Student: A methionine lies among the charged side chains of a helix on our target, the NUDIX-family ADP-ribose pyrophosphatase YjhB from Luteococcus. How does our 64-residue minibinder meet it?

Target: MSRHDDKAADGVADRAAAVLVEEGKVLLIKHTKPDDEYYVVPGGKVEQAESPEQACAREVMEEVNLTVQVGDLLDDFREEGRTQFFYRVTRTGGEVRLGDGPEKGRANDENRYEPVWIGLDELDEYEVHPKEAAKIIRRAAR

Starting binder: QLEEIFEKFLEKFKEWAEERGIDDPEQIAKLLEFFLGLFENFLNVTGDPEKAYELTIAAMERRQ

Predicted starting complex, target first:
Amino acid sequence: MSRHDDKAADGVADRAAAVLVEEGKVLLIKHTKPDDEYYVVPGGKVEQAESPEQACAREVMEEVNLTVQVGDLLDDFREEGRTQFFYRVTRTGGEVRLGDGPEKGRANDENRYEPVWIGLDELDEYEVHPKEAAKIIRRAAR
Amino acid sequence: QLEEIFEKFLEKFKEWAEERGIDDPEQIAKLLEFFLGLFENFLNVTGDPEKAYELTIAAMERRQ
């Protein structure tokens, strides 16, 4: 079976996200478009033959260029036939930068992706996706 | 053994790069660093070098 999730797979592939909190700040990816700006927890689709934890580990390297340990499952919820998993992660190496994964190939002058650190006490000032993320992120800080 | 798995990874990476015509030493070094990071993350999460190798190769093959 070909990989459905890198085309238009809606509701087939689960998703995994990585919550990395350091010094009271969480690592997010800032999406800047001509008429829109929002922040996303690093993560993506669980590929065939991957567990959600494995996808989380891969997405961190692909999106923000970090080596990590994947820790506790902080939360999961079902949405439109798929499960979104959120894991606490801790950095074991690397310096944050936009990784050499698929997102780097999509960046251009009009659509930019940038890793950013956002203070936990400032989260409500930002449009963070999904809406559940701020509560989950604060749980990771404990 | 981790050493043997690492050597297999390097051979696969070299083949992967050759198939794609990637011969700039600086680009090769950056790509190798990236895939080594993937391997390390997969090893951290699985604790199994063979599985980490398989997952890394799969990710490498998916890359355009």

Tutor: Every structure and change in binding here is a prediction, with no measurement behind it. The binder's second helix covers that methionine, M61, with F34 and L38. Further along, binder N41 and N44 hydrogen-bond to the target's backbone, while F42 lies against target Q54 and R58. The third helix adds contacts through L55, R62 and R63.

Student: In the first round, does F42Y enhance binding to the target?

Tutor: No, it greatly reduces predicted binding. Binder F42 rests on target Q54 and R58, but with tyrosine the binder has no reliable placement. Tyrosine adds only a hydroxyl, and the contacts don't explain so large a loss. The starting design remains the current lead.

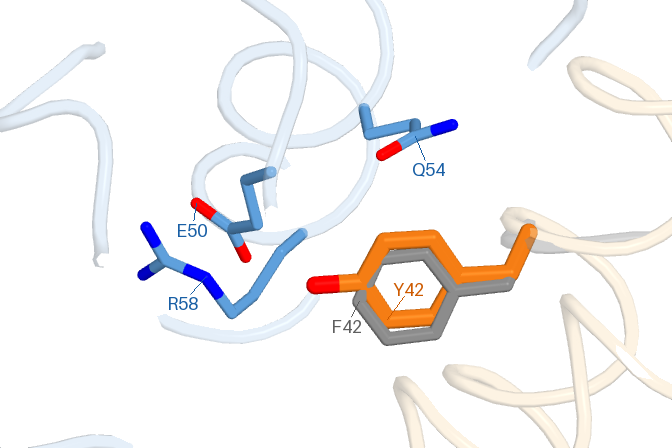
F42Y overlaid on the earlier pose, with the old side chain gray, the new one orange, and target E50, Q54 and R58 blue. Here and below, any dashes link polar atoms that lie close in one sampled model; a bond that most other predictions lack is treated as absent in the text.

Student: Tell me what E33W+V45M+K51F does to affinity.

Tutor: It lowers predicted affinity sharply. Binder V45 fits against target E53, Q54 and A57, whereas E33 only grazes target R97, and K51 grazes A49 and Q54. The variant has no dependable binding mode. Methionine may be too long for valine's spot, though either new aromatic could also be responsible.

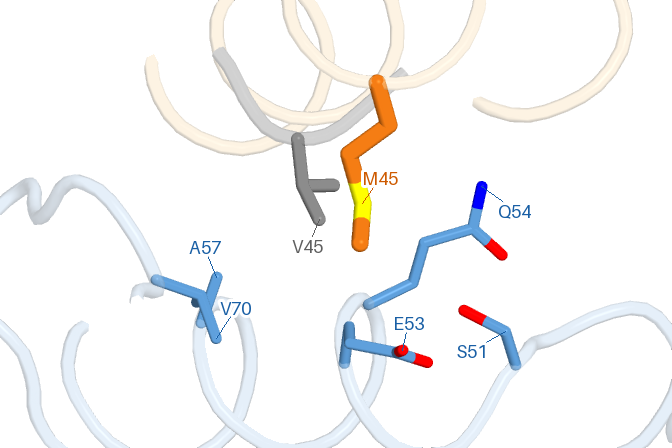
V45M with target S51, E53, Q54, A57 and V70.

Student: What happens to affinity when R62E+R63H is introduced?

Tutor: Computed affinity falls steeply, and the binder's position becomes uncertain. Binder R62 touches target E47 and forms a salt bridge with E50, while R63 hydrogen-bonds to the backbone of target D100. Although R62 sits near the target's positive R58, trading both arginines away probably suits those acidic neighbours poorly.

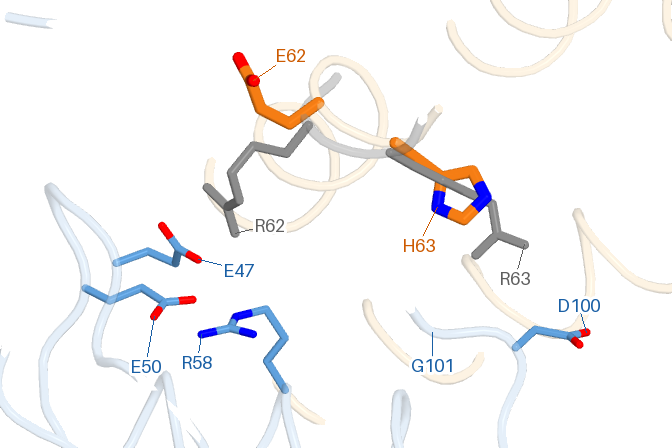
R62E+R63H overlaid on the earlier pose, with target E47, E50, R58, D100 and G101.

Student: Does L38D+F42W+N44D weaken or strengthen the association?

Tutor: It weakens it severely in the prediction, leaving no convincing complex. Binder L38 ordinarily covers target R58 and M61, F42 meets Q54 and R58, and N44 bonds to the V68 backbone. Burying a charge in leucine's place is plausibly costly, but that can't be separated from the larger ring or the other aspartate.

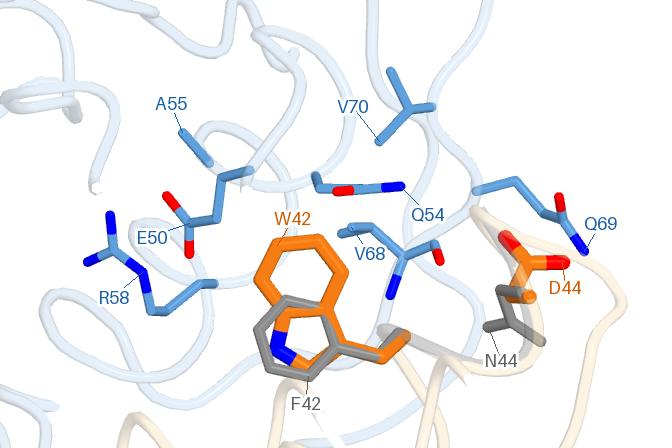
N44D and F42W overlaid on the earlier pose, with target residues including Q54, R58, V68 and Q69.

Student: Is binding preserved, improved or reduced following F34I?

Tutor: Predicted binding is much reduced. The ring of binder F34 spans target M61, E62 and D100, and with isoleucine no trustworthy arrangement emerges. This single change suggests that being hydrophobic isn't enough here, and that the ring's reach or flat shape matters.

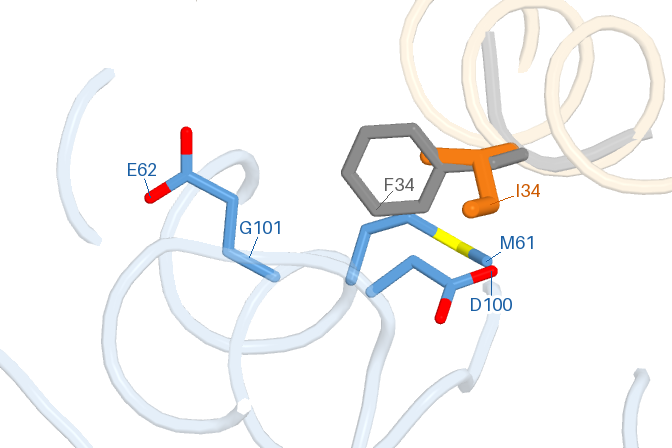
F34I overlaid on the earlier pose, with target M61, E62, D100 and G101.

Student: Is E33D+L38I an improvement over the current lead?

Tutor: No, it's predicted to be a long step backward, with no settled placement. Aspartate shortens binder E33, which only just reaches target R97. Isoleucine branches closer to the backbone than L38 and may fit target R58 and M61 less well. Both also favor helices less, so either could contribute.

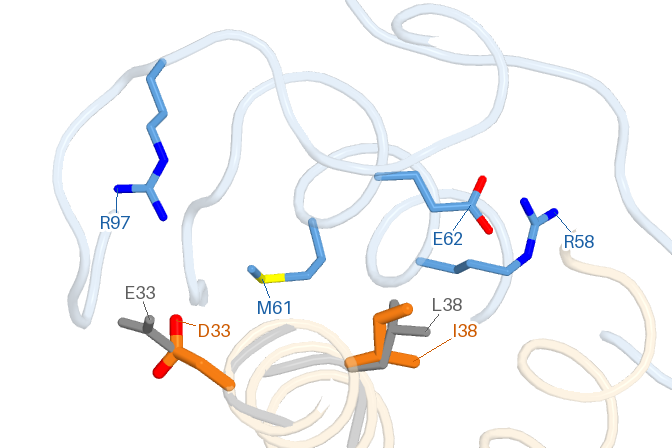
E33D+L38I overlaid on the earlier pose, with target R58, M61, E62 and R97.

Student: Does Q1N enhance binding?

Tutor: Yes, it enhances predicted binding. The binder's first residue lies in a loop and makes no lasting target contact as either glutamine or asparagine, so the contacts offer no explanation. Q1N is carried forward in the current lead.

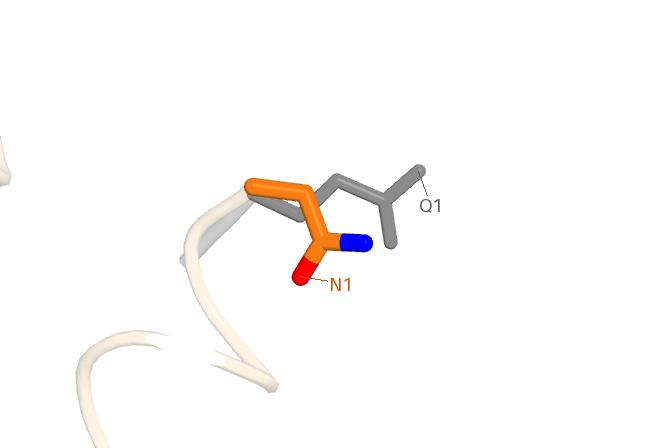
Q1N, with no target residue near enough to draw.

Student: What does F34R+L38V do to affinity?

Tutor: It lowers modelled affinity a great deal, and the binder can't be placed with confidence. Binder F34 and L38 both cover target M61. Making one charged and the other smaller probably strips away much of the methionine's nonpolar cover.

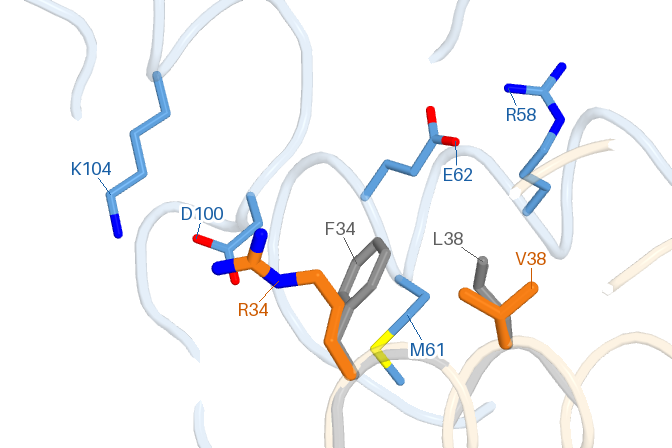
F34R+L38V overlaid on the earlier pose, with target R58, M61, E62, D100 and K104.

Student: What happens to affinity with F34Y+N41Y+F42V?

Tutor: Predicted affinity falls heavily, and the binder sits differently. Binder N41's small amide bonds to the backbone of target A57, L66 and V68, whereas Y41 lies against P102 and R106. Positions 34 and 42 lose steady contact with the target. Tyrosine probably can't reproduce the amide's bonds, though the other changes may also drive the shift.

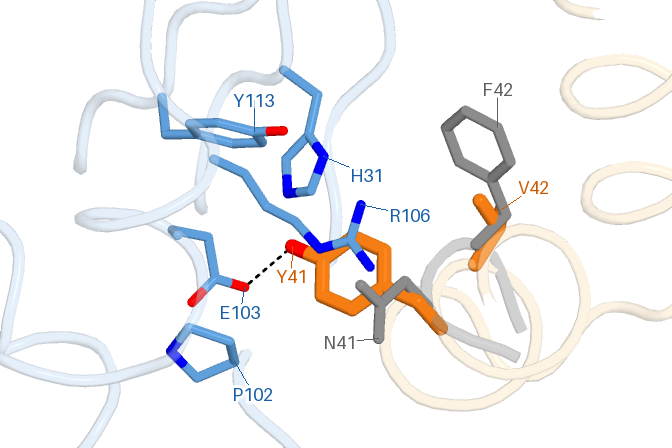
N41Y and F42V, with the old binder overlaid on the new pose beside target H31, P102, E103, R106 and Y113.

Student: Does F42M+L55F weaken or strengthen the association?

Tutor: It's expected to weaken it greatly. Binder F42 and L55 converge on target Q54 from neighbouring helices, and the variant finds no clear pose. Exchanging a ring for a flexible chain while enlarging its neighbour may disturb that shared fit.

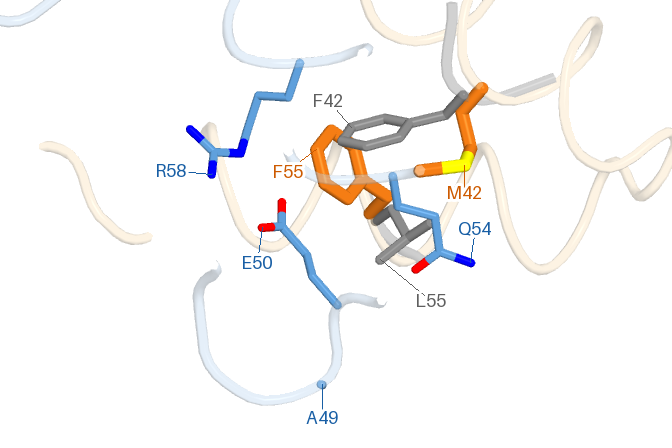
F42M+L55F overlaid on the earlier pose, with target A49, E50, Q54 and R58.

Student: Is binding preserved, improved or reduced following T46L+A59W?

Tutor: It's strongly reduced in the prediction. Binder T46 touches target Q54, and A59 brushes target R58. Both replacements are bulkier and could crowd the interface or the binder's own helices, but the variant gives no reliable structure to check that against.

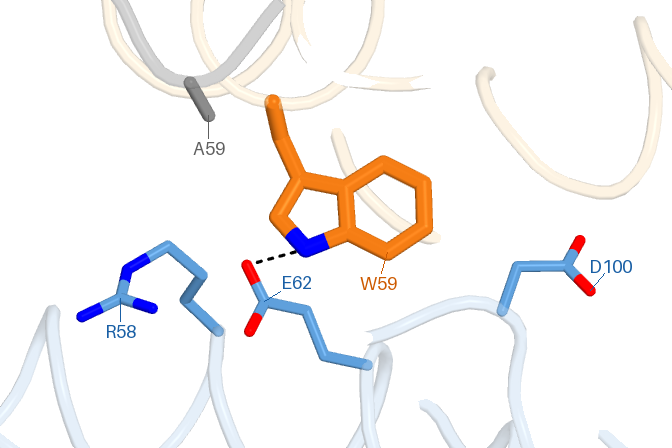
A59W with target R58, E62 and D100.

Student: Is F6K+G47K an improvement over the current lead?

Tutor: Yes, a predicted improvement. Binder position 6, in the first helix, has no steady target contact before or after. In the loop, K47 now grazes target Q69, where glycine had no steady contact, while binder V45 loses its packing on target A57. These small shifts don't explain the gain, and neither lysine can take sole credit. Both join Q1N in the current lead.

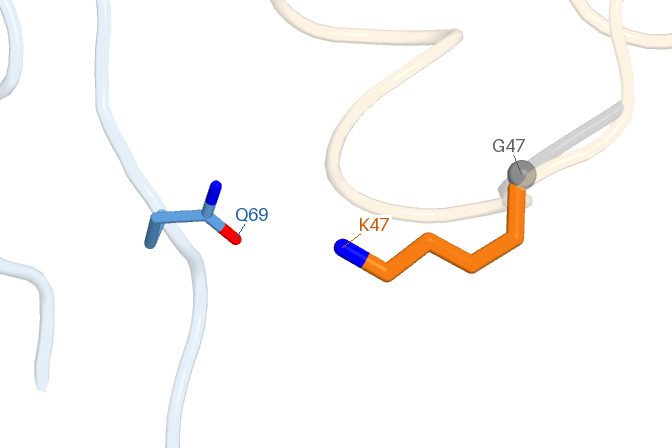
G47K with target Q69.

Student: On this background, does F42Y enhance binding?

Tutor: No, predicted binding is about the same. Binder Y42 keeps the ring's contacts with target Q54 and R58 and adds hydrogen bonds to E50 and R58. Meanwhile, binder R62 loses its salt bridge to E50, which may offset them. The change isn't kept, but the contrast with the first round shows how much its effect depends on the surrounding sequence.

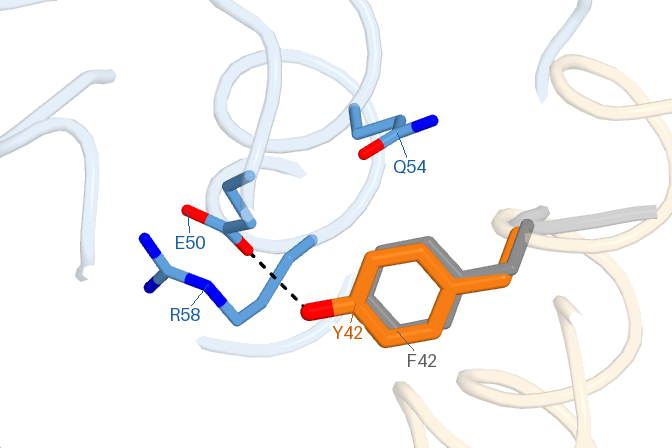
F42Y with target E50, Q54 and R58.

Student: Tell me what F42R+R62K+R63N does to affinity.

Tutor: It lowers computed affinity drastically, with no credible placement. In the current lead, F42 lies on target Q54 and R58, R62 pairs with E50, and R63 only brushes D100. An arginine at 42 might be repelled by target R58, and the shorter replacements at 62 and 63 may miss their partners.

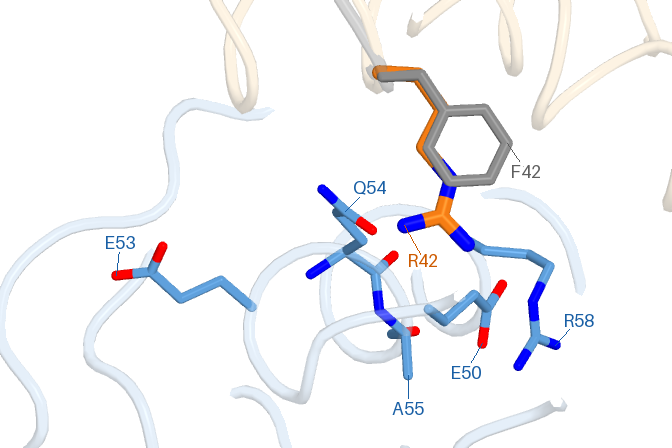
F42R overlaid on the earlier pose, with target E50, E53, Q54, A55 and R58.

Student: What happens to affinity when F42L+A59L is introduced?

Tutor: Predicted affinity falls a long way, and the complex is no longer well defined. Binder F42 presses against target R58, which A59 just reaches. Leucine at 42 lacks a flat face to lay against arginine, and leucine at 59 may crowd the same area. Either could be the cause.

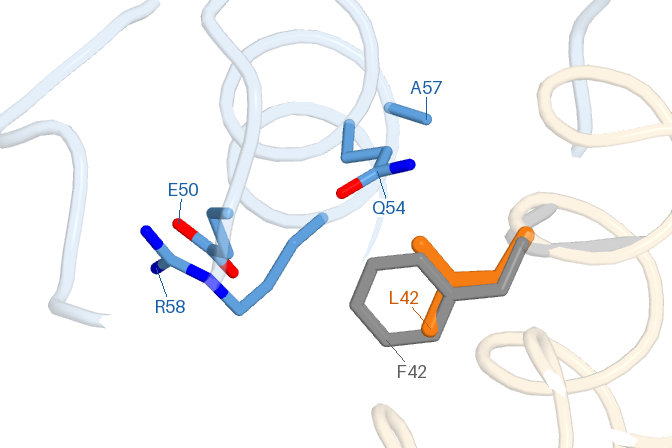
F42L overlaid on the earlier pose, with target E50, Q54, A57 and R58.

Student: Does F9Y+A17L+F42Y weaken or strengthen the association?

Tutor: It strengthens the predicted association, and all three changes are kept. Binder Y42 again hydrogen-bonds to target E50 and R58 while resting on Q54 and R58, and binder E33 gains a salt bridge with target R97. Positions 9 and 17, in the first helix, make no steady target contact before or after. Since F42Y alone is neutral on this background, one or both presumably help indirectly, perhaps by adjusting how the helices pack.

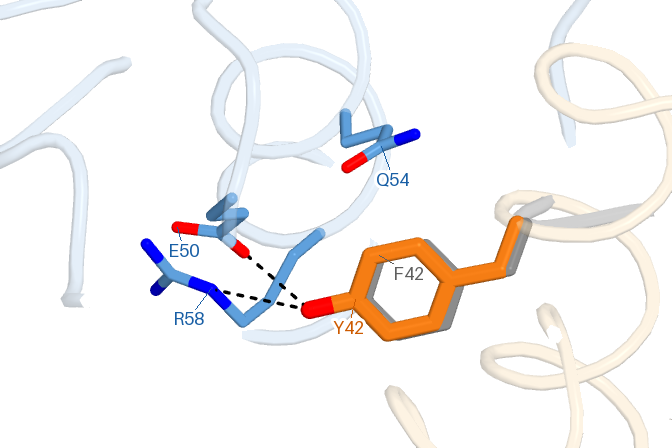
F42Y beside target E50, Q54 and R58.

Student: Which design comes out best overall?

Tutor: The one carrying Q1N+F6K+F9Y+A17L+F42Y+G47K. It's predicted to bind far better than the start, with a confidently modelled interface.

Final binder: NLEEIKEKYLEKFKEWLEERGIDDPEQIAKLLEFFLGLFENYLNVTKDPEKAYELTIAAMERRQ

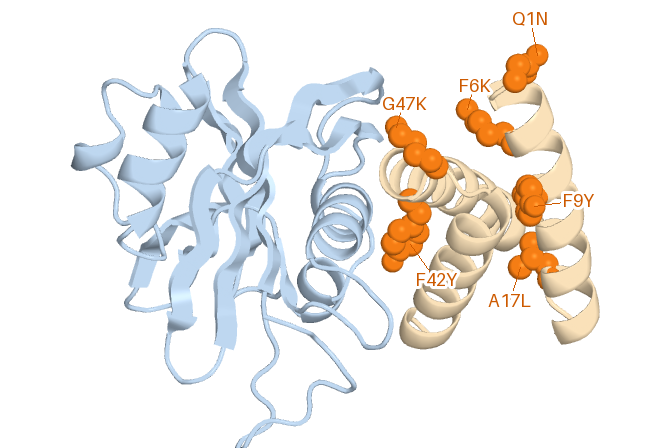
The whole final complex, with the target pale blue, the binder pale orange and side chains that differ from the start as orange spheres.

Student: So what does this target want from a binder?

Tutor: The predictions favor an interface carried by the binder's second helix. They favor phenylalanine at 34 and leucine at 38 over target M61, and asparagines at 41 and 44 bonding to the backbone around target V68. Position 42 suits a six-membered aromatic ring against target Q54 and R58, either phenylalanine or, in a suitable background, tyrosine reaching E50. A compact valine at 45 meets target E53, Q54 and V70. At the edges, binder E33 pairs with target R97, R62 rests on E47 without its original salt bridge, and R63 bonds to the D100 backbone.

They disfavor losing the ring at 34 or 42, putting charges at 34, 38 or 42, adding bulk at 41, 45, 46, 55 or 59, and replacing the arginines at 62 and 63 together. Most of those warnings come from combined changes, so they are less certain for any one position. Overall, the predictions favor preserving the central contacts and exploring outside them, since every improving round includes a change away from the interface.